The site on this target, a leucine-rich repeat from Arabidopsis thaliana x Arabidopsis arenosa, poses two chemical problems at once. A short helix and its neighbouring loops present greasy side chains that need cover from water, while an adjacent strand offers backbone groups that need hydrogen-bond partners. The candidate is a 79-residue minibinder.

Target: MSTSILRPVLCISYLVTLDISSNFIQGQIPGDGFVSLTSFISLDMSDDSFNGSIPPELFSLKTLQRLDLSRNVIGGTLSGDIKELKNLQELILYENFIEGEIPPEIGSLAKLRTLTLRPNMFSGSKPLSVSQLTKLETFDLQNNSLSFEIPDSIEKLVNLSTLFFEHEQVIWWNFRI

Starting binder: DDSNKLPYREVILSVNTPPPYSLEVKIPLVLEEPEDEEERKKLEELVEEAFEKVVEAVVESVEEELGEEVEVDSKLEEQ

All structures and binding outcomes here are computed predictions, not measurements. At the start, the binder's second strand pairs with the target's backbone at Tyr14, Val16, Thr17 and Asp19, while its helix runs past target Met1, Ile5, Pro8, Ile12 and Tyr14. Each mutant is built on and compared with the reference, the best design so far.

The predicted verdict on E49K+V58F is improved binding. Binder helix position 49 makes no lasting contact as Glu or Lys. Phe58 meets target Met1 and Ile5, as valine did, and its larger ring plausibly covers them better, though the mutations are not tested separately. Elsewhere, binder Tyr8, Leu29 and Pro34 pick up target Val16, Val9 and Tyr14, respectively, while binder Leu6 and Leu23 lose their contacts. This mutant becomes the reference.

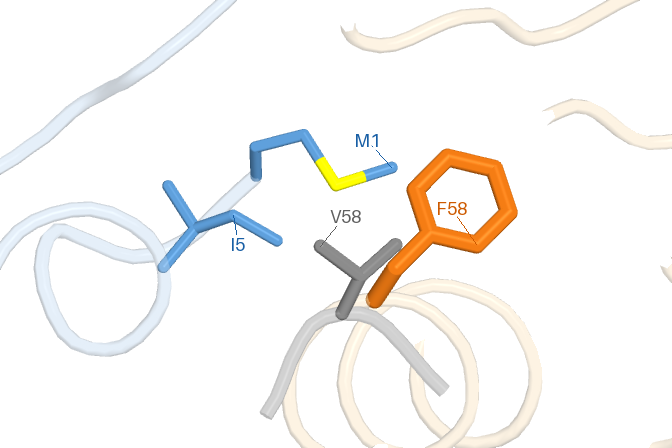
V58F beside target Met1 and Ile5, with the old side chain gray, the new one orange and target residues blue. Throughout, dashed lines are the polar contacts of just the one model drawn; only those that persist from model to model count as bonds in the text.

The binder with P28E+L31G+E32L is a weaker predicted hit than the reference. Its strand slips, so position 28 pairs with target Val16 and Thr17 instead of Asp19. Gly31 has no side chain to replace leucine's cover of target Tyr14 and Leu15, and Leu32 only grazes Tyr14, where glutamate made a backbone bond.

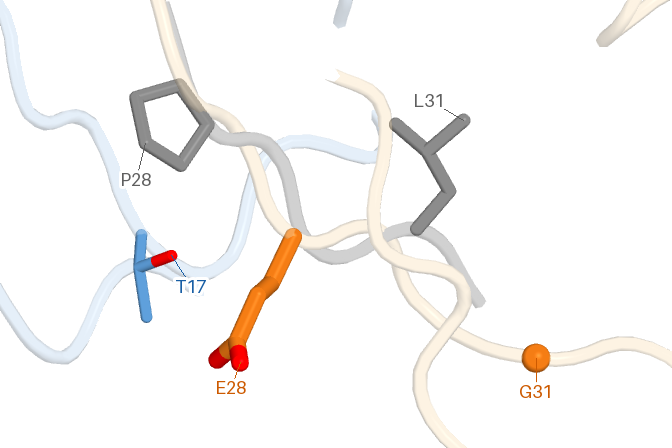
P28E and L31G with target Thr17, the old binder overlaid on the new pose.

The predicted affinity of L13E+P28R comes out far behind the reference, with no reliable placement on the target. Leu13, on the binder's first strand, only brushed target Val9, and Pro28 paired with target Asp19. A charge at 13 may disturb the binder's own packing, but the contacts cannot settle the cause.

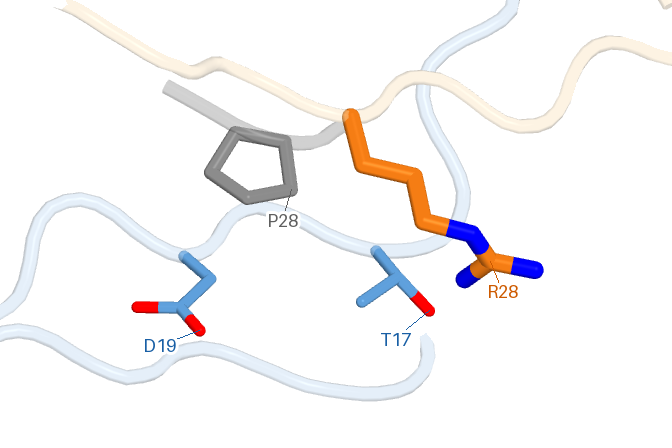
P28R overlaid on the earlier pose, with target Thr17 and Asp19.

The E32W+E39V change is expected to hurt binding severely, and no credible complex emerges. Binder Glu32 had hydrogen-bonded to target Ser39 and the Tyr14 backbone, and binder helix residue Glu39 to Tyr14. Two hydrophobic replacements may be a poor match for this partly polar end of the site.

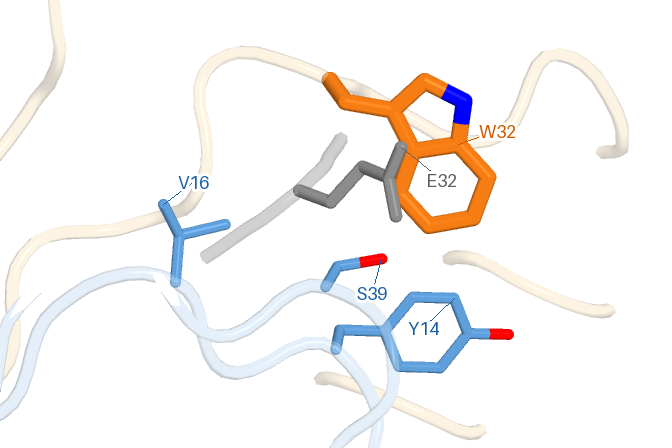
E32W overlaid on the earlier pose, with target Tyr14, Val16 and Ser39.

Computationally, L31K+L43R binds very unfavorably compared with the reference and docks differently. Lys31 on the strand and Arg43 on the helix still touch target Tyr14, but position 31 loses target Leu15. Charged tips are probably hard to bury where two leucines sat.

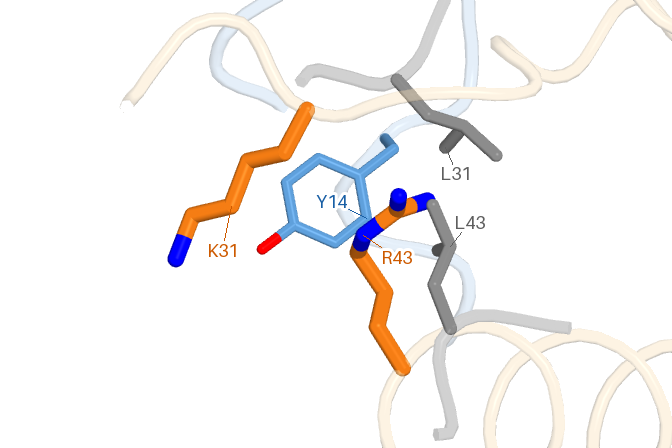
L31K and L43R with target Tyr14, the old binder overlaid on the new pose.

For L29V+P34V+L46P, the modelled verdict is greatly reduced binding, with the docking left uncertain. Binder Leu29 had reached target Val9 and Leu15, while loop residue Pro34 and helix residue Leu46 flanked target Tyr14. Valine shortens the reach at 29, and proline, lacking a backbone NH, could distort the helix.

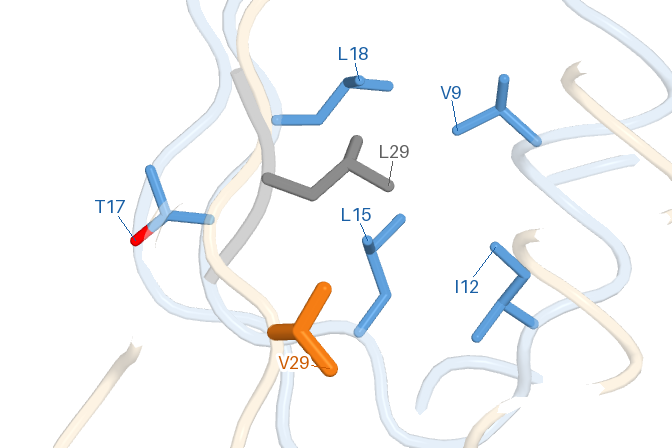
L29V overlaid on the earlier pose, with target Val9, Ile12, Leu15, Thr17 and Leu18.

The E39R+A50S+A57D mutant is a much weaker predicted hit and finds no dependable binding mode. Arginine replaces the carboxylate that bonded to target Tyr14. The binder's helix alanines had faced target Pro8 and Ile12 (from 50) and Ser4 and Ile5 (from 57), largely nonpolar surfaces unlikely to repay burying a hydroxyl or a charge.

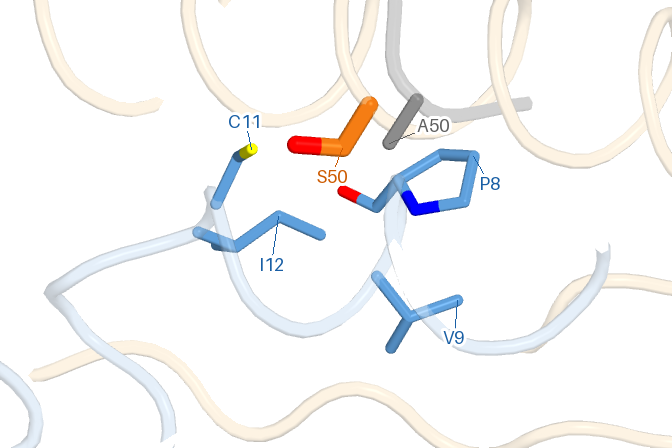
A50S overlaid on the earlier pose, with target Pro8, Val9, Cys11 and Ile12.

In computed affinity, E24L+L43Y falls far behind the reference. Binder position 24, formerly just brushing target Asn23, now pairs with target Asp19, the former partner of binder Pro28. Tyr43 still touches target Tyr14, so its extra bulk may be accommodated only in this different arrangement.

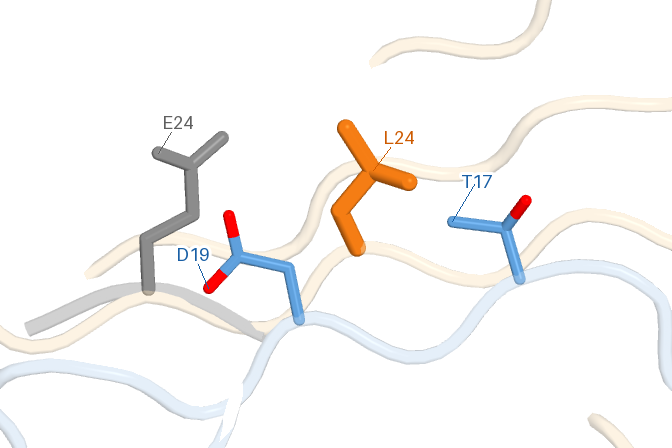
E24L with target Thr17 and Asp19, the old binder overlaid on the new pose.

The Y8M+V30N+L31F change hurts predicted binding badly and gives another docking geometry. Binder Met8 loses the tyrosine's contact with target Val16, Asn30 loses the pairing with target Val16 and Thr17, and Phe31 keeps target Tyr14 without Leu15. Asparagine favors strands less than valine does, which may loosen the pairing.

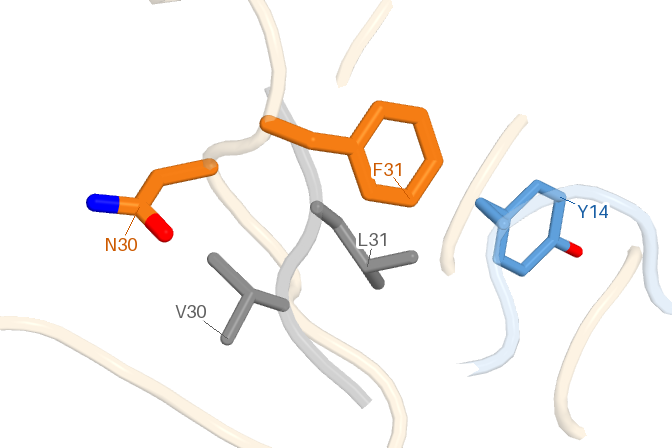
L31F and V30N with target Tyr14, the old binder overlaid on the new pose.

In the calculation, E24R+E32I binds far less favorably than the reference. Arg24 merely skims target Asp19, despite their opposite charges, and Ile32 gives up the bonds to target Tyr14 and Ser39. Binder Pro28 also unpairs from Asp19, so the disruption extends along the strand.

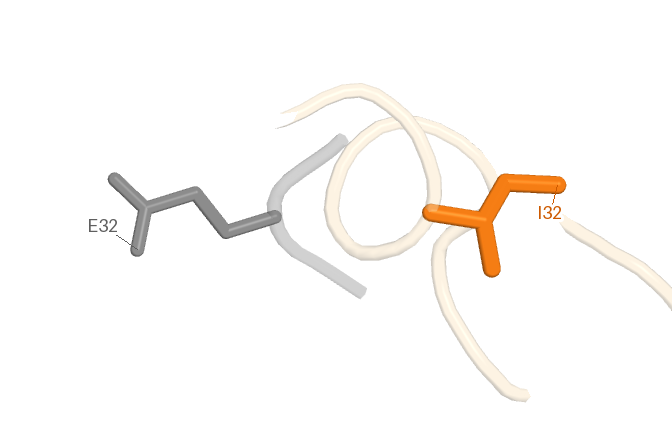
E32I, with the old binder overlaid on the new pose and no target residue near enough to draw.

The predicted verdict on K26I+A50S is sharply reduced binding, without a trustworthy complex. Binder Lys26 had a backbone hydrogen bond with target Asn23, which isoleucine could in principle keep. Ser50 again puts a hydroxyl where alanine met target Pro8 and Ile12, a possible cost that is not isolated here.

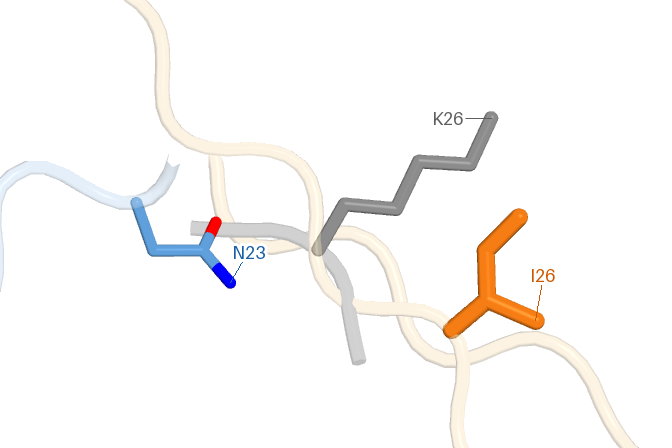
K26I overlaid on the earlier pose, with target Asn23.

The binder with E24F+L31E+E39R is computed to be a far weaker hit. It docks differently, with Phe24 lying against target Thr17 and pairing with Asp19, away from Asn23. Glu31 and Arg39 both lose target Tyr14, and 31 also loses Leu15. The new aromatic contact apparently cannot compensate.

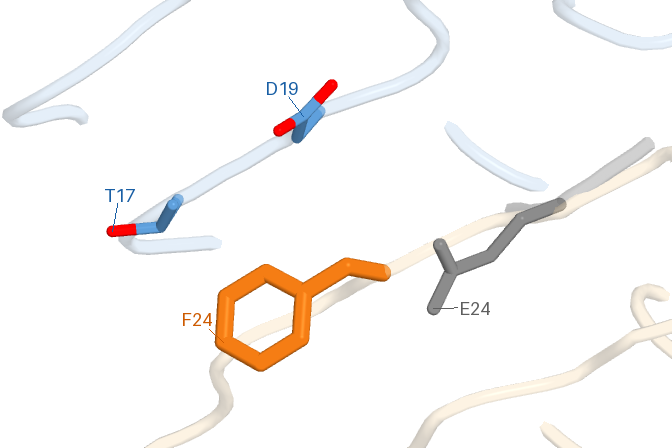
E24F with target Thr17 and Asp19, the old binder overlaid on the new pose.

The expected affinity of K26R+E39A+F58Y comes out far behind, and its position on the target is unresolved. Arg26 keeps the charge near target Asn23, but Ala39 cannot make glutamate's side-chain bond to target Tyr14. Tyr58 adds a hydroxyl to the ring that covered target Met1 and Ile5. Either of the latter mutations could be costly.

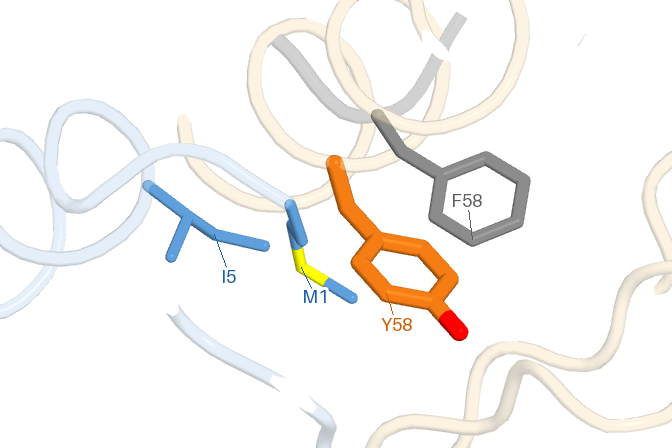
F58Y with target Met1 and Ile5.

The K26N+P28I+E32Q change helps predicted binding. All three strand positions keep their backbone bonds, to target Asn23, Asp19 and Tyr14, respectively. The packing of 28 against Asp19 and the bond from 32 to target Ser39 disappear, as do contacts from binder Val47 to target Ile12 and Ala57 to Ser4, so the contacts do not explain the gain. Isoleucine may suit a strand better than proline. This mutant becomes the reference.

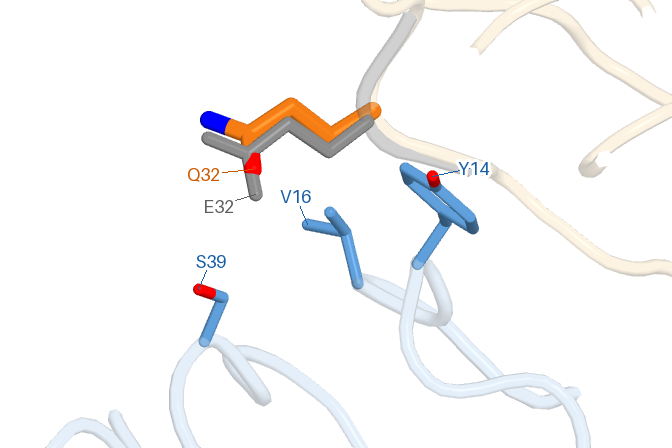
E32Q with target Tyr14, Val16 and Ser39.

Computationally, L31N+E39S+K53V binds much less favorably than the new reference. Val53 on the helix keeps lysine's contact with target Pro8, but Asn31 and Ser39 both release target Tyr14, and Asn31 also leaves Leu15. The binder slides, with Glu24 replacing Asn26 at target Asn23. Small polar side chains seem unable to hold the Tyr14 end.

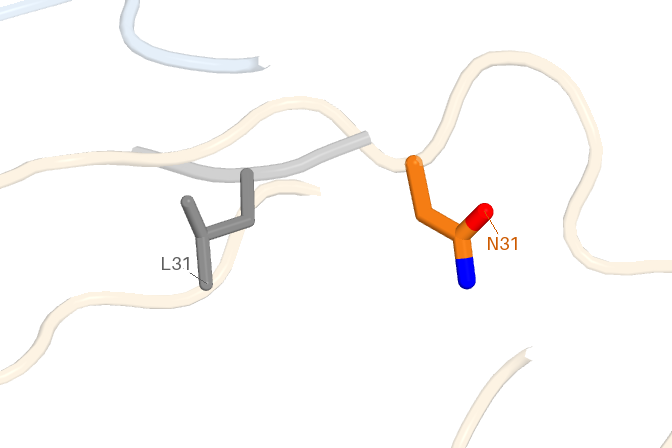
L31N, with the old binder overlaid on the new pose and no target residue near enough to draw.

The modelled verdict on L31M+E39F+S61M is reduced binding. Met61 on the helix covers target Met1, Ser2 and Ile5, where serine hardly reached, and Phe39 trades the hydrogen bond to target Tyr14 for packing. However, Met31 loses Tyr14 and Leu15 and the binder slides, suggesting that hydrophobicity alone is insufficient.

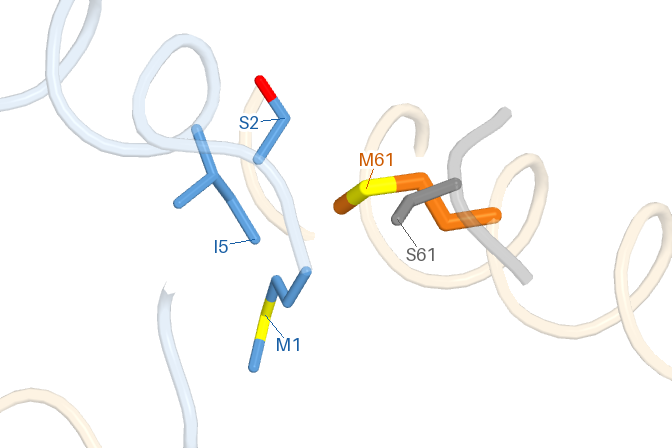
S61M with target Met1, Ser2 and Ile5.

The binder with P34F+E39Y is a much weaker predicted hit. Phe34 loses the loop's contact with target Tyr14, while Tyr39 rests against that ring without glutamate's hydrogen bond. The binder is displaced, and its Leu23 takes over target Met1 and Ile5 from Val25. Two added rings may crowd the space around Tyr14.

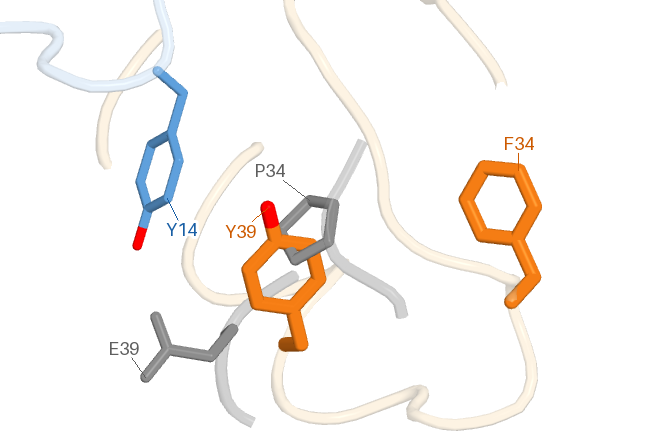
E39Y and P34F with target Tyr14.

The predicted affinity of Y8V+L13E+L43I comes out far behind the reference. On the first strand, Val8 loses target Val16 and Glu13 loses a faint contact with target Val9. Ile43 keeps target Tyr14, but the binder moves, pulling Leu29 from Val9 and Pro34 from Tyr14. The first strand may support the interface more than its sparse contacts suggest.

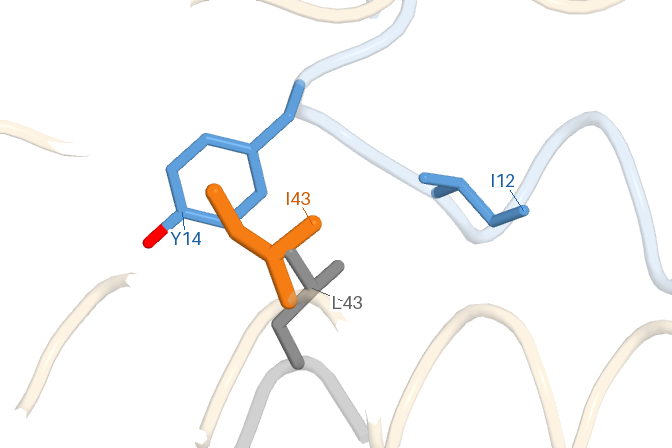
L43I with target Ile12 and Tyr14.

The best design carries K26N+P28I+E32Q+E49K+V58F. It is predicted to bind far better than the start, with a confidently modelled interface.

Final binder: DDSNKLPYREVILSVNTPPPYSLEVNIILVLQEPEDEEERKKLEELVEKAFEKVVEAFVESVEEELGEEVEVDSKLEEQ

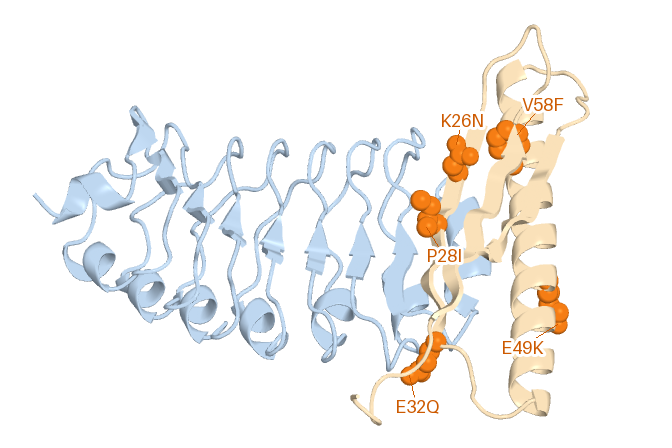
The final complex, with the target pale blue, the binder pale orange and side chains that differ from the start as orange spheres.

The predictions favor a binder strand held in register, with Asn26 bonded to target Asn23, Ile28 paired with Asp19, Val30 with Val16 and Thr17, and Gln32 with Tyr14. Between these, nonpolar binder Ile27 meets target Ile20, Leu29 meets Val9 and Leu15, and Leu31 meets Tyr14 and Leu15. No replacement at 31 retains Leu15.

Around target Tyr14, they favor binder Pro34, Leu43 and Leu46 for packing and Glu39 for a hydrogen bond. Along the target helix, they favor small Ala50 and Ala57 with nonpolar Val54, then Phe58 and Val25 over target Met1 and Ile5. Binder Tyr8 covers target Val16.

Because every mutant combines mutations, the cautions are inferences. The predictions argue against polar groups on the binder's nonpolar face, charge at 13, hydrophobic residues at 32, proline within the helix, replacing Leu31, Glu39 or Leu43, and new contacts gained at the expense of the strand's register.